A methionine sits on a helix of Immunity protein 26, offering a flexible, nonpolar side chain amid leucines, a tyrosine and several charged residues. This surface is the target of a 72-residue helical minibinder. Every structure described here is computed, and every statement about binding is inferred from those models without measurement.

Target sequence: MHTTNYYNTFIEVSEDCPVFESEIPQQKGDNKSVALLQFEMISHNPYKYTSDEVLFNIYVLRNNLSPNQKEKEKFFSKGQACLRASPLGKRYGWGIHFDENGRMALYNLDSPEYQKLKGDISLTHLKAMRNKRR

Starting binder sequence: QKTRQEKAIEAFMERQGLGGLDAEFILFLANLYLIYRAQNSPKDMKTILAQAKKQGLTDEQFLAIVEEAAKQ

Backbone model:
Amino acid sequence: MHTTNYYNTFIEVSEDCPVFESEIPQQKGDNKSVALLQFEMISHNPYKYTSDEVLFNIYVLRNNLSPNQKEKEKFFSKGQACLRASPLGKRYGWGIHFDENGRMALYNLDSPEYQKLKGDISLTHLKAMRNKRR
Amino acid sequence: QKTRQEKAIEAFMERQGLGGLDAEFILFLANLYLIYRAQNSPKDMKTILAQAKKQGLTDEQFLAIVEEAAKQ
């Protein structure tokens, strides 16, 4: 079974992130994007959810499923895109900190807290995936 | 994978005869409902109520879970 969880990790914004301060993902029409749902759940619930929980529950919600252990096992039987791939860090300027339990919180690129986490050598540091390949 | 909030909601749902439902997902919906309530977004709140109904919850049952989640 695969996992998308990170532990004691700070995912910094992508190298080519186009913003200098964070933005809330835009909602188009009546449907909420995956990025907006990720933002809503993580930003309002700091350190309450792991990546696996957020990704699976959004999958269930968007596909109108009835969740159970079999659906969870099926979902994680494949490698799922991790939060390094999320627009939150790629385009919208949100750093993602994962604590020792893999529970996460968002940090505005233009905040002192972001800079403190970026400078914390006790954490594993990753960058969100680039928007543009080289 | 059980937070204090999830454990409390699981116990609450068990006491309400709802122990057959997935507490993780129901709590996820409850926390979304609370976000949308705080934002004064009635359309999004109705969408969440519809999702809870698909899981077999009446509005009354789900809103009781929402209020329990808010206490945690």

The binder's second helix lies across that methionine, Met41, and the target's Asn57 and Leu61, while its third helix reaches the target's Lys32 and Asn64. Each candidate carries one replacement and is compared with the parent sequence, the best design up to that point.

Versus the parent sequence, the K2Y variant is probably the weaker binder. In the binder's opening loop, lysine and tyrosine alike only graze the target's Arg103. The binder's Lys43 also stops packing on the target's Asp30, but these contacts offer no clear explanation.

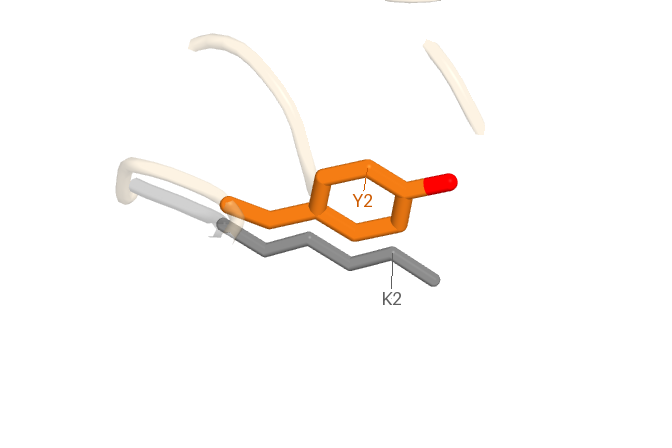
K2Y is shown with no target residue near enough to draw; in all close-ups the old side chain is gray, the new one orange and the target blue. Dashes in these pictures mark polar contacts in a single prediction; only those that persist from model to model count as bonds in the text.

F28Y raises the prospect of a large loss of affinity. Phe28, on the binder's second helix, packs against the target's Met41, Asn57 and Ile58, whereas the tyrosine variant cannot be placed with confidence. This largely nonpolar site may have neither room nor a partner for a hydroxyl.

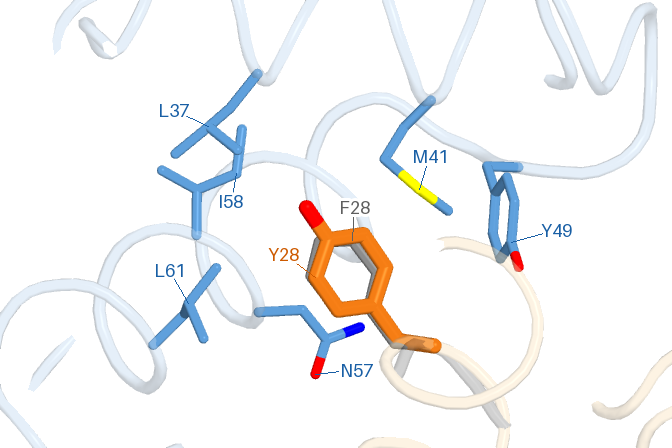
F28Y is overlaid on the parent pose near the target's Met41, Asn57 and Ile58.

When F25E is applied, contact with the target should weaken sharply. One turn earlier on the same helix, Phe25 covers the target's Asn57, Val60, Leu61 and Pro67. Glutamate yields no reliable complex, perhaps because a charge is costly to bury against such a surface.

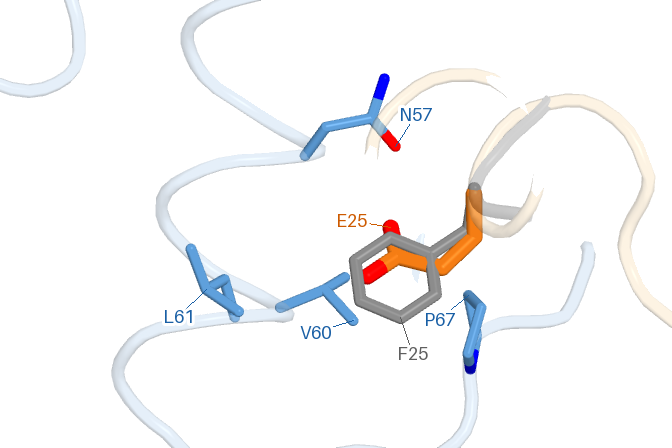
F25E is overlaid on the parent pose beside the target's Asn57, Val60, Leu61 and Pro67.

The complex bearing D44E is likely much looser than the parent's. Asp44, on the binder's third helix, packs against the target's Lys32 and forms a salt bridge with it. Glutamate keeps the charge yet leaves the binding mode uncertain, suggesting that side-chain length matters.

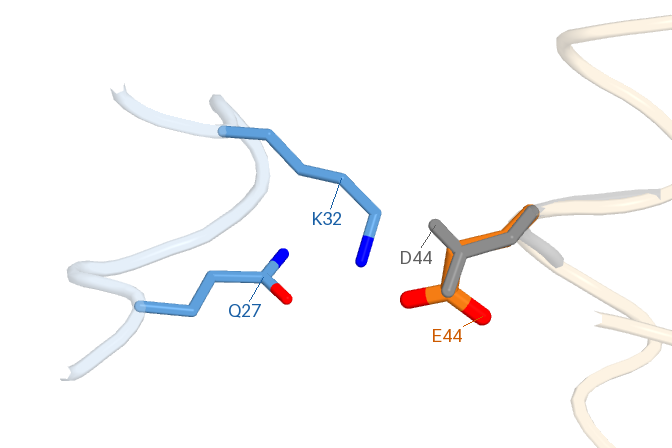
D44E is overlaid on the parent pose with the target's Gln27 and Lys32.

If the binder takes on Y36I, its engagement will likely be severely impaired. Tyr36, on the second helix, rests on the target's Lys32 and Glu40 and hydrogen-bonds to the latter. Isoleucine, which has neither ring nor hydroxyl, gives no dependable placement.

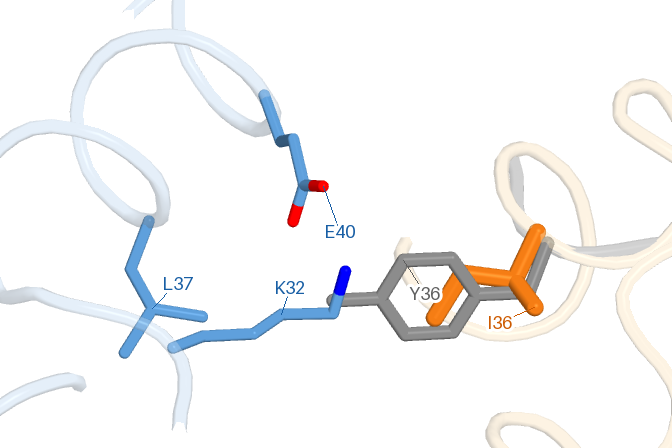
Y36I is overlaid on the parent pose with the target's Lys32, Leu37 and Glu40.

The interface after Y36F is plausibly far less stable. The ring survives, but the model again finds no convincing arrangement. Since only the hydroxyl is removed, its bond to the target's Glu40 appears important.

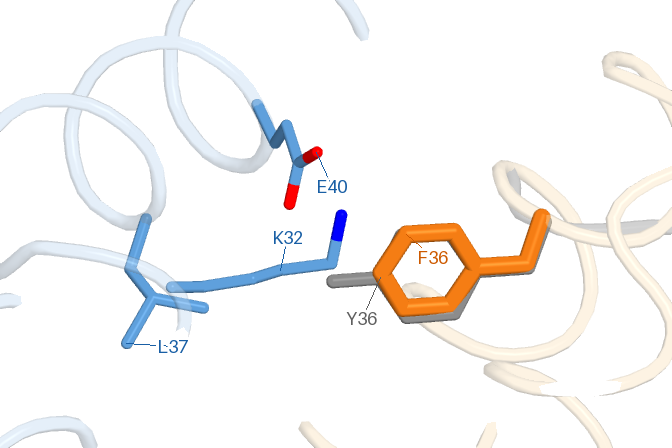
Y36F is overlaid on the parent pose with the target's Lys32, Leu37 and Glu40.

Against the parent sequence, D44Q is probably a much weaker binder. A neutral amide cannot form the salt bridge to the target's Lys32, and no trustworthy pose emerges. Together with glutamate, it suggests a need for aspartate's short reach, perhaps as well as its charge.

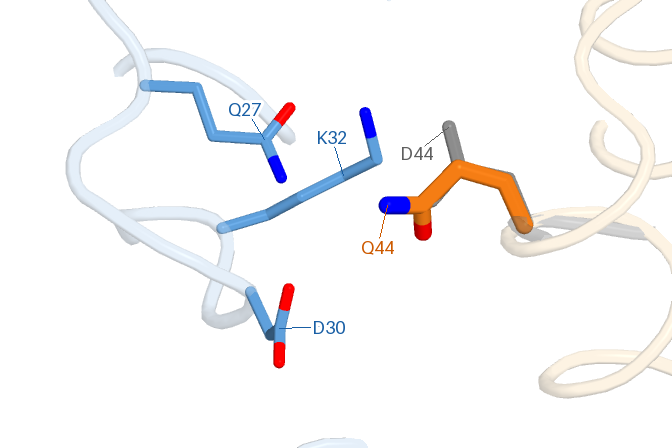
D44Q is overlaid on the parent pose near the target's Gln27, Asp30 and Lys32.

K54E signals a possible steep drop in affinity. Lys54, on the binder's third helix, donates a hydrogen bond to the target's Asn64, while the glutamate variant has no well-defined placement. The charge reversal may matter more than that single bond.

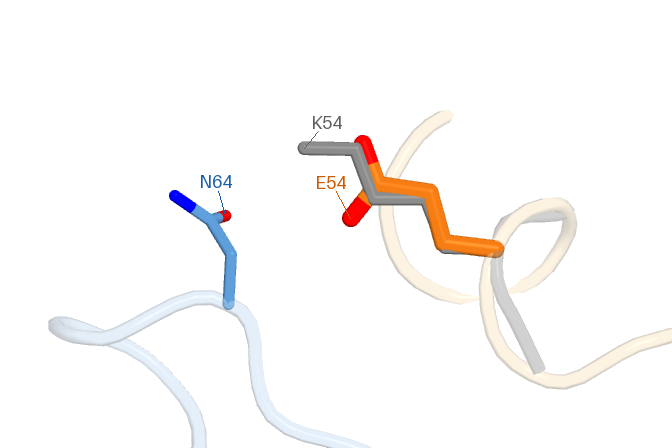
K54E is overlaid on the parent pose beside the target's Asn64.

With N31H, contact with the target should strengthen. Asn31, on the binder's second helix, only hydrogen-bonds to the target's Tyr49. Histidine keeps that bond and packs on both Tyr49 and Met41, apparently because its ring combines polar atoms with a flat face. The binder's Phe28 also gains contact with Tyr49, although its Lys43 no longer packs on the target's Asp30. This candidate becomes the parent sequence.

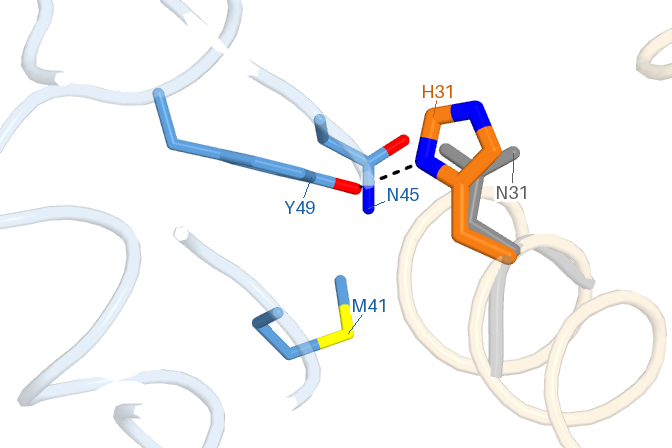
N31H is shown with the target's Met41, Asn45 and Tyr49.

The complex formed with F25L is likely far looser. Leucine retains contact with the target's Asn57, Val60 and Pro67 but loses Leu61, which the binder's Phe28 and Leu29 now touch. So modest a rearrangement does not readily explain so large a predicted loss.

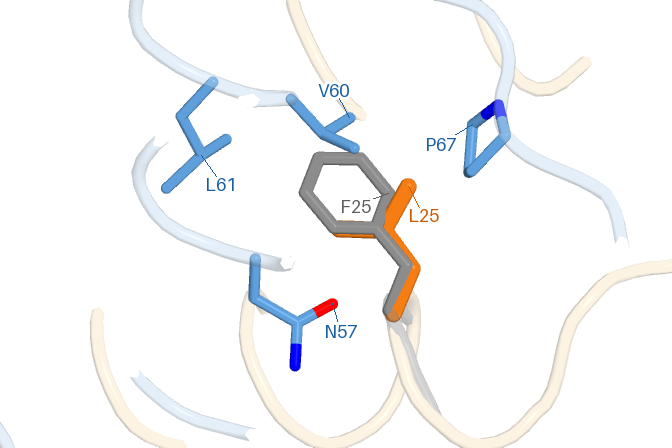
F25L is shown among the target's Asn57, Val60, Leu61 and Pro67.

If the binder adopts K43Y, its engagement will likely be preserved. Lys43, on the third helix, forms a salt bridge with the target's Asp30, which tyrosine merely brushes. This ion pair with a target loop seems to contribute little. The parent sequence is retained.

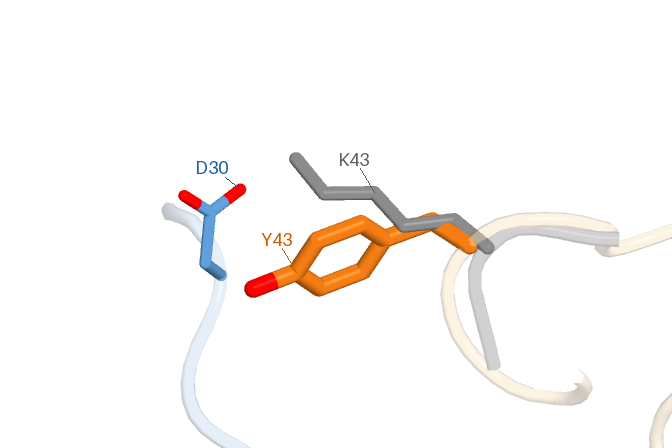
K43Y is shown beside the target's Asp30.

After F28Q, the interface is plausibly much less stable. The binder's Phe28 now packs on the target's Met41, Tyr49 and Asn57, and glutamine leaves the complex poorly defined. As with tyrosine, a polar group seems unwelcome here.

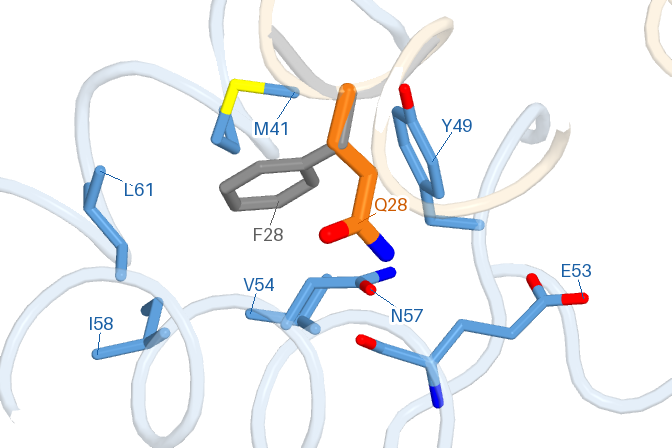
F28Q is overlaid on the parent pose among target residues including Met41, Tyr49 and Asn57.

Relative to the parent sequence, T3S is probably the stronger binder. Thr3, in the binder's opening loop, packs on the target's Arg103, whereas the smaller serine scarcely reaches it. The contacts do not account for the predicted gain. Ser3 is carried forward alongside His31.

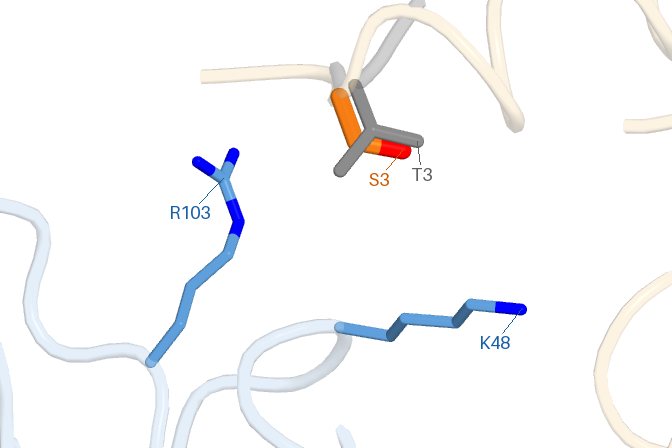
T3S is shown with the target's Lys48 and Arg103.

H31N points to a possible loss of affinity. Restoring asparagine keeps the hydrogen bond to the target's Tyr49 but gives up packing on Met41, Asn45 and Tyr49, and the binder's Phe28 loses Tyr49 too. The reversal supports packing as the source of histidine's advantage, and His31 stays.

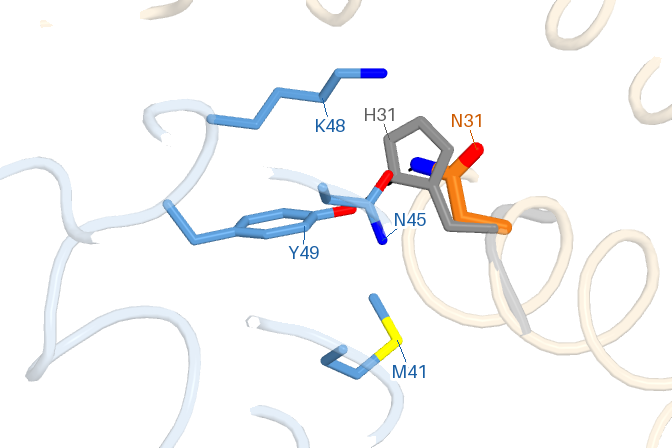
H31N is shown with the target's Met41, Asn45, Lys48 and Tyr49.

When Q51L is introduced, contact with the target should persist at about the same strength. Gln51, on the binder's third helix, packs on the target's Leu61 and hydrogen-bonds to Asn64. Leucine keeps only the packing, and the binder's Lys54 also loses its bond to Asn64, so both bonds appear dispensable. The parent keeps glutamine.

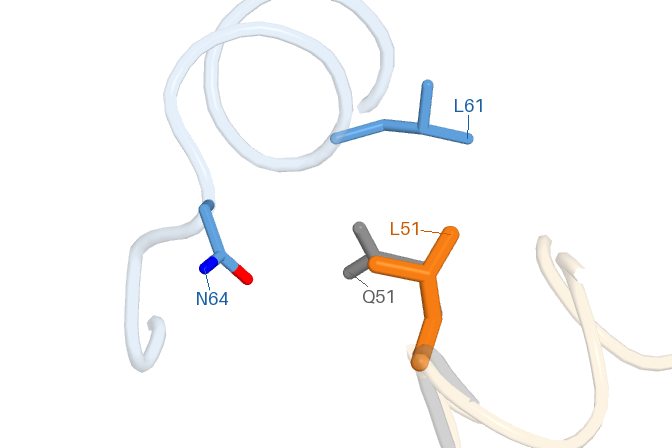
Q51L is shown beside the target's Leu61 and Asn64.

The complex bearing L32F is likely tighter than the parent's. Leu32, on the binder's second helix, touches only the target's Met41, whereas phenylalanine spans Leu37, Met41 and Leu61, presumably filling a hydrophobic patch more completely. The binder's Phe28 gains the target's Val54 and its Gln51 bonds to the Leu61 backbone, while its Ile35 leaves the target's Glu40. Phe32 joins the parent sequence.

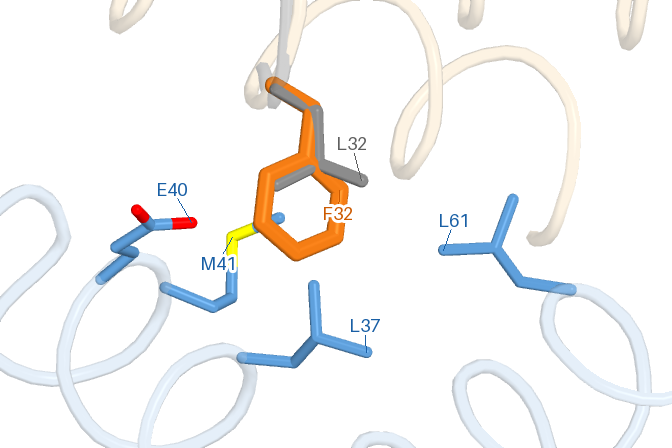
L32F is shown among the target's Leu37, Glu40, Met41 and Leu61.

If the binder takes on E6P, its engagement will likely be impaired. Glu6, on the first helix, lies near the target's like-charged Glu53, and proline makes no lasting target contact. Hydrogen bonds also vanish from the binder's Glu24 to the target's Asn57 and from its Gln51 to the Leu61 backbone. Proline may distort the helix enough to outweigh any relief of repulsion.

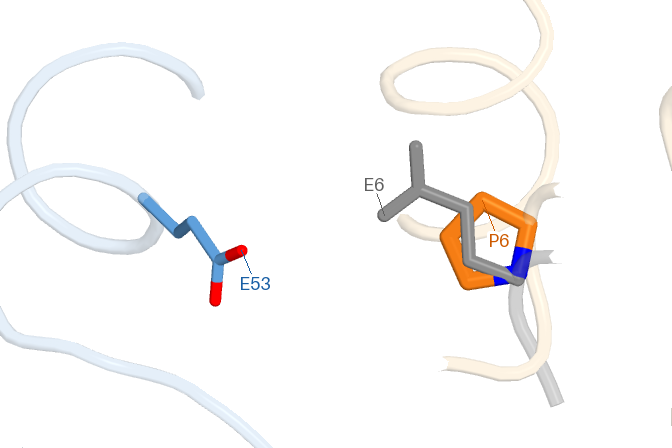
E6P is shown near the target's Glu53.

With Q51L applied to the Phe32-containing parent, the interface is plausibly as stable as before. Leucine still packs on the target's Leu61 but forfeits glutamine's bonds to that residue's backbone and to Asn64. Nonpolar contact again seems sufficient, and the parent is unchanged.

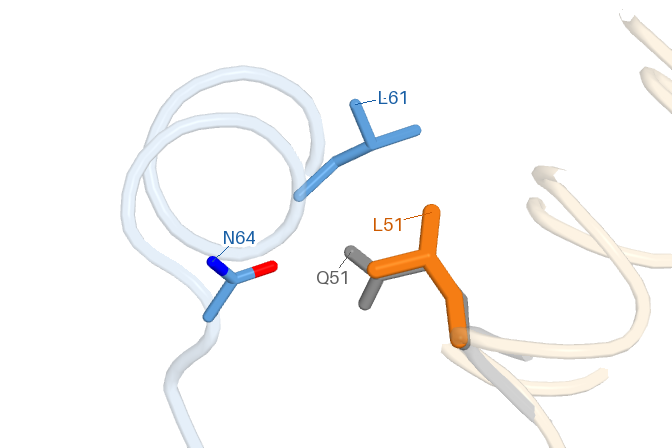
Q51L is shown in the updated parent with the target's Leu61 and Asn64.

Versus the parent sequence, F25N is probably an equally good binder. Asparagine gives up the target's Val60 and Leu61, keeps Pro67 and hydrogen-bonds to Asn57. The binder's Glu24, Phe28 and Gln55 gain contacts with the target's Glu53, Tyr49 and Pro67, respectively, while its Gln51 and Gln55 lose bonds to the target backbone. The new interactions may offset the missing ring, although the parent also differs from those used for glutamate and leucine. Phe25 is retained.

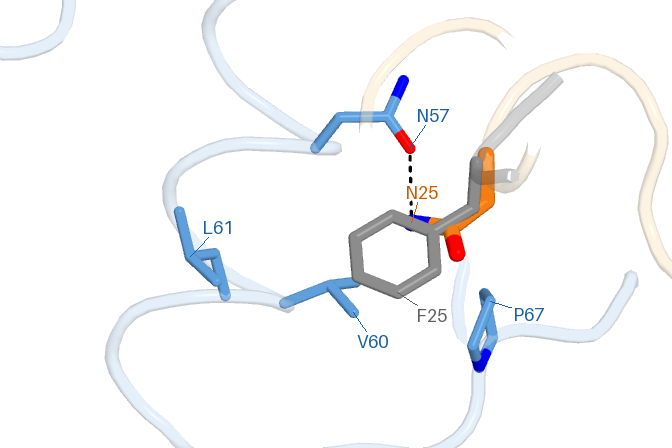
F25N is shown among the target's Asn57, Val60, Leu61 and Pro67.

The best design overall is T3S + N31H + L32F, which has a confidently modelled interface and is predicted to bind far better than the starting binder.

Final binder sequence: QKSRQEKAIEAFMERQGLGGLDAEFILFLAHFYLIYRAQNSPKDMKTILAQAKKQGLTDEQFLAIVEEAAKQ

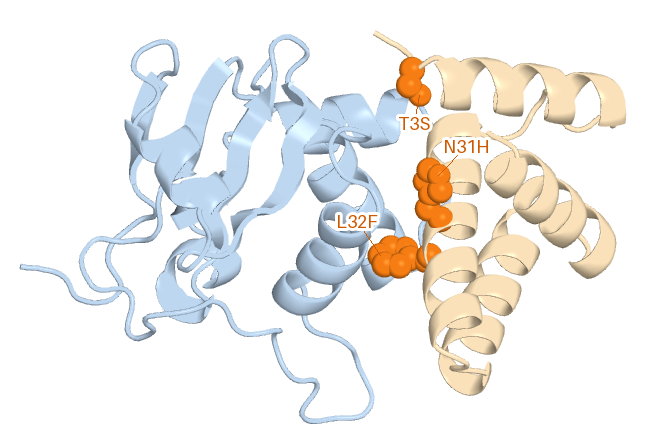
The final complex shows the target in pale blue and the binder in pale orange, with side chains that differ from the start as orange spheres.

For this target, the predictions favor rings clustered around its Met41: phenylalanine at binder positions 28 and 32, and histidine at 31, which also bonds to the target's Tyr49. Nearby, they favor the binder's Tyr36, with its hydroxyl on the target's Glu40, and a short acid at binder position 44 facing the target's Lys32. Binder position 25 accepts phenylalanine or, in the final background, asparagine, while 43 and 51 tolerate tyrosine and leucine. Serine is preferred to threonine at binder position 3, and lysine to tyrosine at 2, for unclear reasons. In the binder, the models argue against polar groups at 28, glutamate or leucine at 25, losing the hydroxyl at 36, longer side chains at 44, charge reversal at 54 and proline at 6.